# A helical minibinder against a PITH domain-containing protein

The binder covers a mostly polar surface of a PITH domain-containing protein from the mosses (Bryopsida). A strand presents a glutamate and a leucine, and the neighboring loops add an aspartate, a phenylalanine, a serine and several asparagines. The binder is a helical protein of 66 residues.

Target sequence: MATTATPATTAAPVQLPLGQVDLADCIEWQSVECLNENSLHTSVNALKQGYREDNGLYLESDADEQLLLYIPFNQVVKLHSLIIRGPPEEGPRTLKLFANRPNMGFSNVTDFPPNDTVIASLENLEGKPIPLKYVKFQSVRSLTLFVEDNQGGGEVTQLQKLAIVGSTVETTNMKDLKKISENEG

Starting binder sequence: NSEADLAELRRIIEELEQGLEDAEQGRNTVDVDEIQRRFDRLPGATPEQRRLMLDVRMLRQKLRAQ

Backbone model:
Amino acid sequence: MATTATPATTAAPVQLPLGQVDLADCIEWQSVECLNENSLHTSVNALKQGYREDNGLYLESDADEQLLLYIPFNQVVKLHSLIIRGPPEEGPRTLKLFANRPNMGFSNVTDFPPNDTVIASLENLEGKPIPLKYVKFQSVRSLTLFVEDNQGGGEVTQLQKLAIVGSTVETTNMKDLKKISENEG
Amino acid sequence: NSEADLAELRRIIEELEQGLEDAEQGRNTVDVDEIQRRFDRLPGATPEQRRLMLDVRMLRQKLRAQ
Repeated sequence: MATTATPATTAAPVQLPLGQVDLADCIEWQSVECLNENSLHTSVNALKQGYREDNGLYLESDADEQLLLYIPFNQVVKLHSLIIRGPPEEGPRTLKLFANRPNMGFSNVTDFPPNDTVIASLENLEGKPIPLKYVKFQSVRSLTLFVEDNQGGGEVTQLQKLAIVGSTVETTNMKDLKKISENEG
Repeated sequence: NSEADLAELRRIIEELEQGLEDAEQGRNTVDVDEIQRRFDRLPGATPEQRRLMLDVRMLRQKLRAQ
């Protein structure tokens, strides 16, 4: 009975804002694509890393530092933030995000303005969330993520984890229902 | 000739992109054997060429799934 120091901030999921969830269950996994991935170190290693922390599970670029990930969803979602992990030299730096643009490739990735461009910090590579321009991601059926370069400027990029944080219509409706219930009480 | 190879890769990509749009409308407008022969002659000598070759492989795979 000596633990009177209640963890005042631990009731909510660690590092996820209220109403936001990991969208992994919303990903259409069989349609995920990654251009320029090393065949021994594919995108599944980063996207399904979740609870695995072992060596040898990472996405690695092949021909050069750039990667193009196509991540379709099985429903319309809203994107809030990214959570990544990667090494301090080979980890991504500049990430450009494109909503609802299937069939992008290296030949046309510079032909469209991205919905958002983010610069990952070393803290982001350790798991600190990368906020997105939320207003630009309110009705997303697919995300194309372009990793343009890496932290160290080398020709190999590694990504140990990529999680997409956001909400669905159902998640949003439940949040609104709880709000109404609390006001009535 | 690196510039000629890049130009050919871009032409193949444009043809495949148009073919995908046409296939979504129920039309088959791409000669896949011709595309394959043109693609097979490309050496992939530079990183940019190899990136564009990845685009071609992706688009061909998507077209076959139609």

All structures and effects on binding described here are computed, not measured. Each mutant is made from the running best and compared with it, and its replacements are carried forward only where stated.

## A binder loop and helix 3

The first mutant changes binder Asn28 to Ser, at a loop position with no lasting contact with the target. Computed binding is essentially unchanged, and the starting design remains the running best. The serine also stays clear of the target, which probably explains the lack of effect.

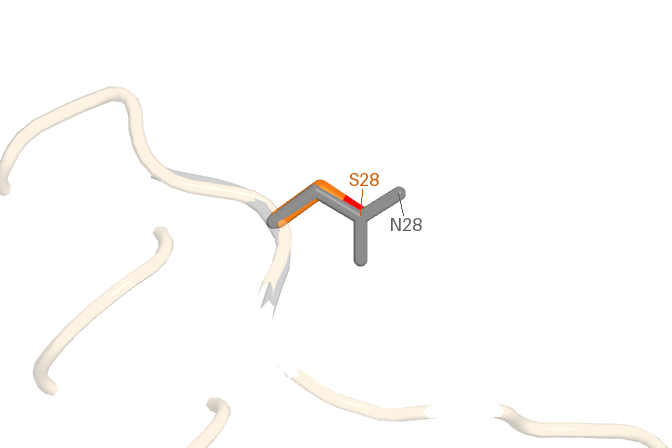
Asn28 to Ser, with the old binder laid onto the new pose, the old side chain gray and the new one orange; target residues, blue in close-ups, are too distant to appear here. Here and below, any dashes link polar atoms that lie close in one sampled model; the discussion ignores those that don't recur across predictions.

Binder Asp55 to Asn alters a helix 3 residue that lies against target Gly105 and Phe106 and hydrogen bonds to the Phe106 and Ser107 backbone and the Ser107 side chain. Predicted binding is weaker. The mutant cannot be placed reliably on the target. A carboxylate accepts hydrogen bonds through both oxygens, so an amide likely matches this loop's cluster of donors less well.

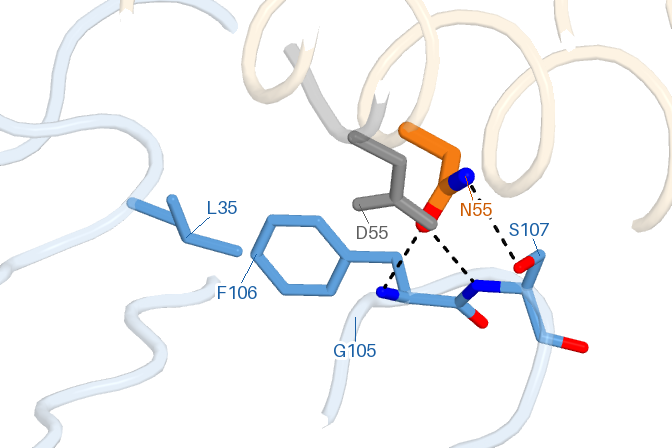
Asp55 to Asn, with target Leu35, Gly105, Phe106 and Ser107.

Binder Arg50, which only grazes target Ala63, is changed to Lys. Computed binding goes up, and Lys50 enters the running best. The lysine rests against Ala63, suggesting that its slimmer tip fits this spot better while keeping the positive charge.

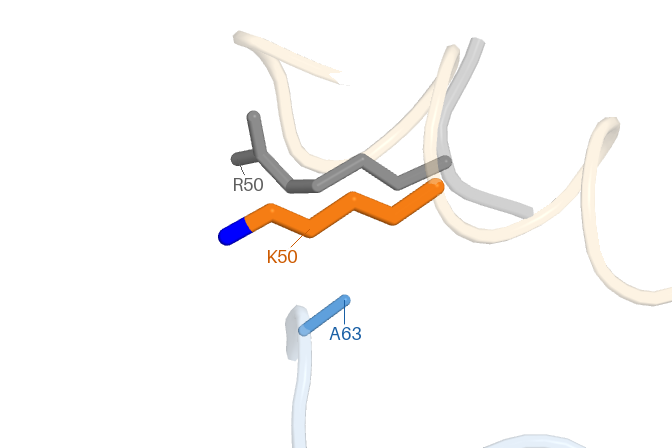
Arg50 to Lys, beside target Ala63.

Binder Leu52 to His replaces a side chain that sits against target Ser107. The mutant is predicted to bind much more weakly. No dependable binding geometry emerges, but the polar imidazole may be a poor substitute for a largely nonpolar cover beside the serine.

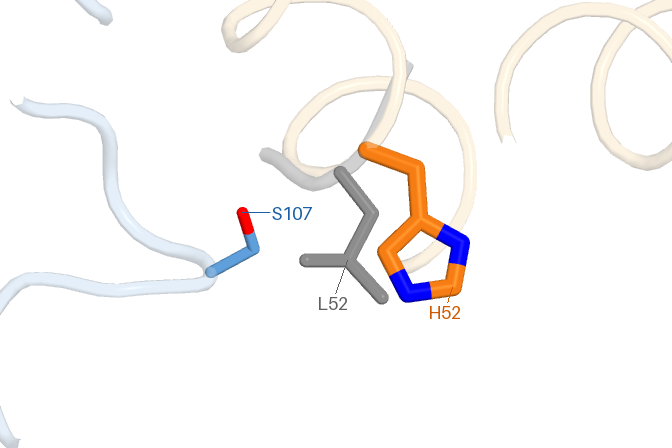
Leu52 to His, beside target Ser107.

Binder Arg51 contacts target Asp64 and Phe106 and forms a salt bridge with the aspartate. On changing Arg51 to Ala, predicted affinity falls sharply. The binder's position becomes uncertain, plausibly because a methyl group cannot span the two target loops.

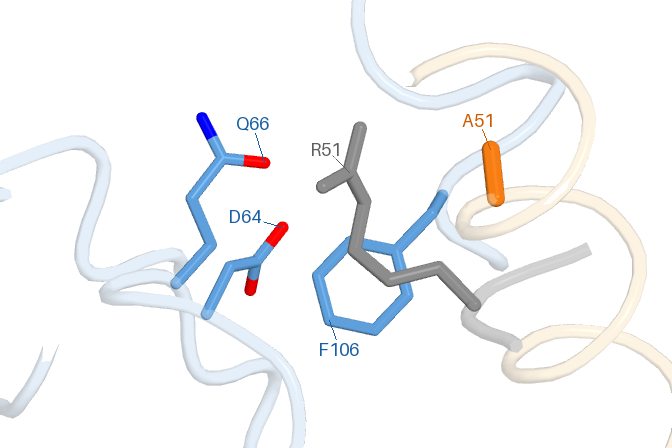
Arg51 to Ala, with target Asp64, Gln66 and Phe106.

## Helix 1 and the target loops

In helix 1, binder Glu17 makes only glancing contact with target Ser107 and Asn108. The replacement of Glu17 by Arg is strongly favored by the calculation, and Arg17 joins Lys50 in the running best. The arginine hydrogen bonds to the backbone of target Asn103 and to Asn108. A salt bridge from binder Lys62 to target Glu33, seen in the starting design, also returns. Arginine probably supplies both the reach and the hydrogen bond donors that glutamate lacks.

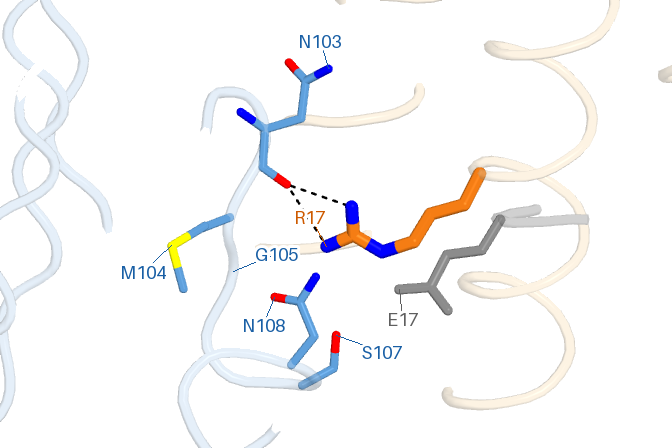
Glu17 to Arg, with target Asn103, Met104, Gly105, Ser107 and Asn108.

The next mutant changes binder Arg17 to His, at the position now bonded to target Asn103 and Asn108. Computed binding goes down steeply. Histidine merely brushes those residues and makes neither hydrogen bond, which supports the idea that a donor here needs a long side chain.

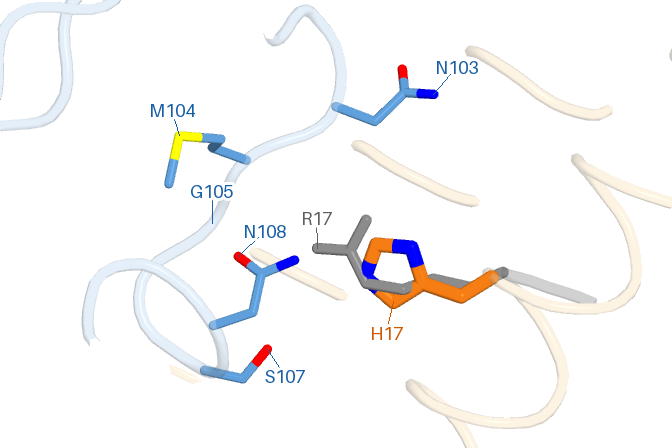
Arg17 to His, with target Asn103, Met104, Gly105, Ser107 and Asn108.

Binder Arg51 to Ala recurs, now with Arg17 present, again replacing the residue that touches target Asp64 and Phe106. Predicted binding is much weaker. This time the complex can be interpreted: alanine still touches Phe106 but loses all contact with Asp64. The hydrogen bonds from helix 1 apparently cannot compensate for the shortened side chain.

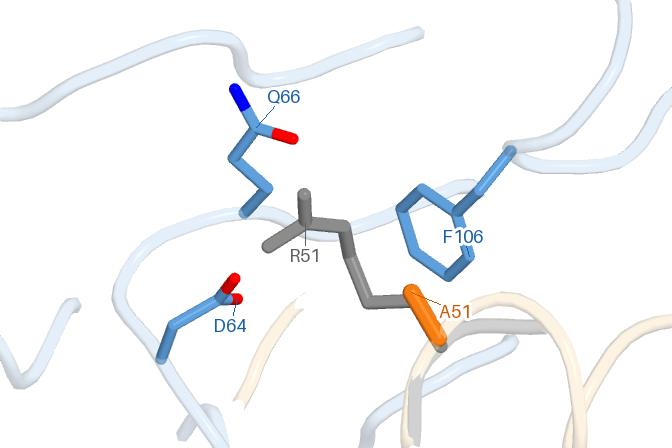
Arg51 to Ala, shown with target Asp64, Gln66 and Phe106.

## Helix 3 along the target strand and loops

One mutant combines binder Leu54 to Asn, Gln61 to Arg and Lys62 to His. Beforehand, Leu54 leans on target Asn36, Gln61 has no persistent partner, and Lys62 forms the salt bridge with target Glu33 and a hydrogen bond with Asn103. Predicted affinity rises, and all three replacements pass into the running best.

Asn54 now touches target Leu35 and hydrogen bonds to the Asn36 backbone, while Arg61 takes over the salt bridge to Glu33. His62 nestles against target Glu33 and Asn103 and hydrogen bonds to both. This wider polar network may account for the gain, although no single replacement can be credited.

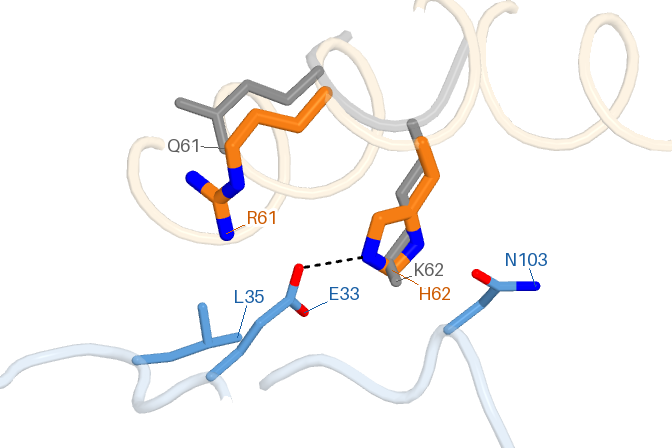
Lys62 to His and Gln61 to Arg, with target Glu33, Leu35 and Asn103.

Binder Arg51 to Met, Leu52 to Tyr and Arg61 to Lys come together. On the target, Arg51 spans Asp64 and Phe106, Leu52 covers Ser107, and Arg61 pairs with Glu33. Computed binding stays about level, so the running best is unchanged.

Met51 lacks the salt bridge but contacts target Asn36, Asp64 and Phe106. Tyr52 still covers Ser107, and Lys61 keeps the ion pair with Glu33. Binder Asn54 gains a contact with target Phe106, while binder Asp55 loses its close packing there. The result suggests that length and packing at position 51 may matter more than charge, and that position 52 has room for a ring, though gains and losses could be cancelling.

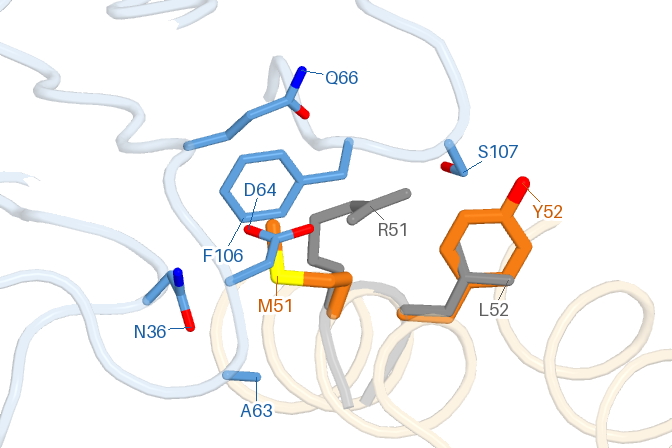
Arg51 to Met and Leu52 to Tyr, with target Asn36, Asp64, Phe106 and Ser107 among the residues drawn.

## The face formed by helices 1 and 3

Another mutant carries binder Arg10 to Glu, Arg17 to Ser and Arg51 to Gln. In the running best, Arg10 skims target Ser107, Arg17 hydrogen bonds to Ser107 as well as Asn103 and Asn108, and Arg51 links Asp64 and Phe106. The combination is strongly disfavored by the calculation. It yields no trustworthy arrangement of the two chains. Shortening residue 17 is a likely contributor, but the three effects cannot be separated.

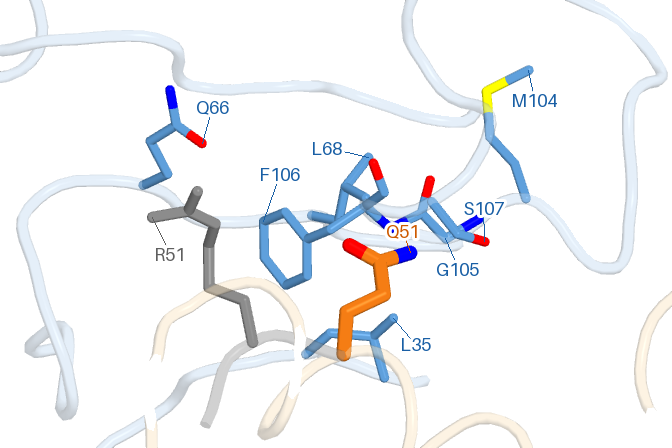
Arg51 to Gln, with the mutant laid onto the earlier design's pose and target residues including Leu35, Gln66 and Phe106.

Binder Asn54 to Tyr, Met58 to His and Arg61 to Lys all face the target strand. Asn54 contacts target Leu35 and the Asn36 backbone, Met58 lies on Leu35 and Asn103, and Arg61 pairs with Glu33. Predicted affinity falls by a large margin.

Tyr54 trades the backbone hydrogen bond for one to target Asp62. His58 hydrogen bonds to target Glu33 and the backbone of Pro102 and Met104, and new contacts form around target Tyr70 and Asn103. However, Glu33 loses its salt bridge to binder position 61 and its hydrogen bond to binder His62. Binder Ile13 also leaves target Ser107, and binder Arg51 fits less closely against target Asp64. The two new rings may shift the binder out of its earlier fit, since Lys61 can form the salt bridge in their absence. New contacts alone do not ensure stronger predicted binding.

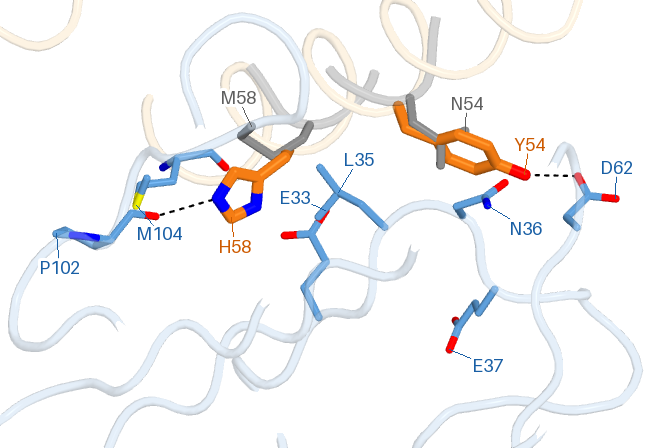
Met58 to His and Asn54 to Tyr, with target residues including Glu33, Leu35, Asn36, Asp62, Pro102 and Met104.

Binder Arg17 to Lys, Leu52 to Ile and Asp55 to His alter three residues that converge on target Ser107, with Arg17 and Asp55 also bonded to that loop's backbone. The mutant is predicted to bind far more weakly. Its placement is too uncertain for contacts to be read. Loss of the Asp55 carboxylate is a plausible cause, given the earlier asparagine mutant, but the two conservative replacements may also contribute.

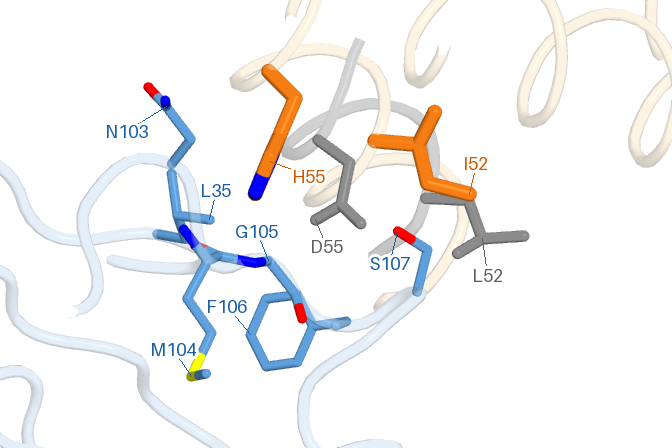
Asp55 to His and Leu52 to Ile, with the mutant laid onto the earlier design's pose beside target Leu35 and Asn103 through Ser107.

Binder Ile13 to Ser, Asn54 to Tyr and Asp55 to Leu are made together. Ile13 touches target Ser107, Asn54 meets Leu35 and Asn36, and Asp55 engages Gly105 through Ser107. Computed binding goes down markedly, and no well-defined complex results. Leucine's side chain cannot accept the loop's hydrogen bonds, which probably matters, though the other replacements may share responsibility.

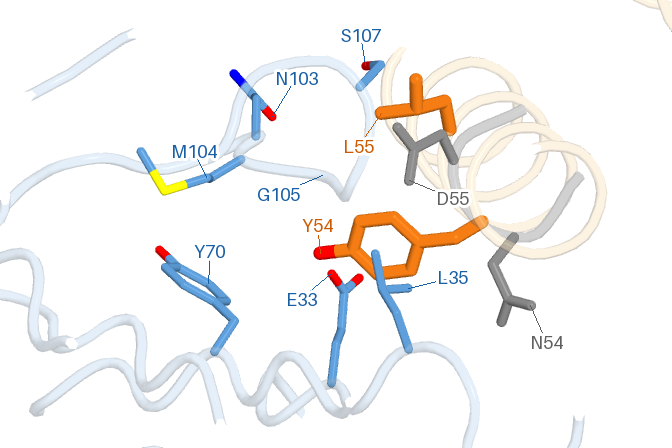
Asn54 to Tyr and Asp55 to Leu, with the mutant laid onto the earlier design's pose and target residues including Glu33, Leu35, Gly105 and Ser107.

Binder Ile13 to Asn, Arg17 to Ile and Leu52 to Phe change two aliphatic neighbors of target Ser107 and the arginine bonded to Asn103, Ser107 and Asn108. Predicted binding is far weaker. The binder's location is again unresolved. Isoleucine lacks arginine's side-chain donors, which offers a likely explanation, although this mutant does not isolate it.

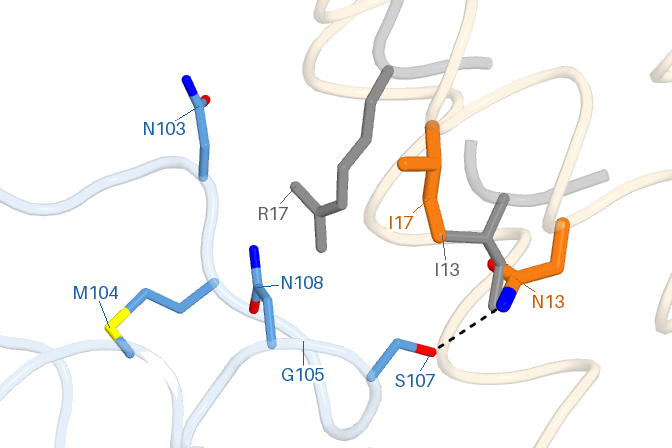
Arg17 to Ile and Ile13 to Asn, with target Asn103, Met104, Gly105, Ser107 and Asn108.

## The whole interface

The best design overall carries Glu17 to Arg, Arg50 to Lys, Leu54 to Asn, Gln61 to Arg and Lys62 to His. It is predicted to bind much more tightly than the starting design, and its interface is modelled with confidence.

Final binder sequence: NSEADLAELRRIIEELRQGLEDAEQGRNTVDVDEIQRRFDRLPGATPEQKRLMNDVRMLRRHLRAQ

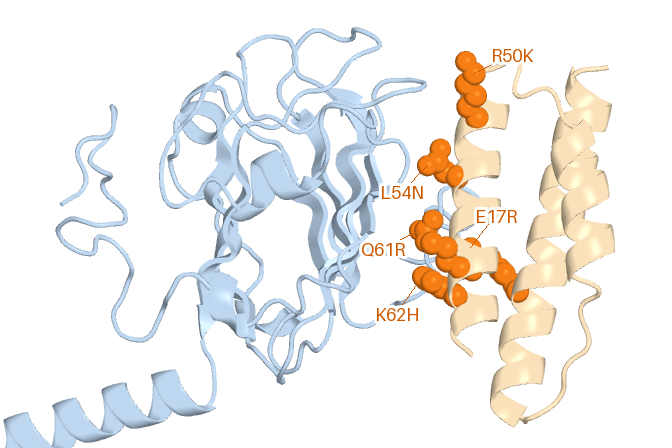
The final complex, with the target pale blue, the binder pale orange and the side chains that differ from the start as orange spheres.

The predictions favor a binder that hydrogen bonds to the target loop from Asn103 to Asn108 using two helices, with arginine as a long donor at binder position 17 and aspartate as an acceptor at 55. Binder Ile13 and Leu52 provide nonpolar cover for target Ser107, although Ile13 is never changed alone and Tyr52 is tolerated in one combination. Binder position 51 appears to need a long side chain reaching target Asp64 and Phe106, either arginine or, in that same combination, methionine. At binder position 50, lysine is preferred to arginine beside target Ala63.

Along the strand, the calculation favors binder Asn54, Arg61 and His62 as a set, engaging target Glu33 and the Asn36 backbone while binder Met58 covers target Leu35. It argues against histidine at binder positions 17 or 52, alanine at 51, loss of the carboxylate at 55, and the combination that puts rings at both 54 and 58.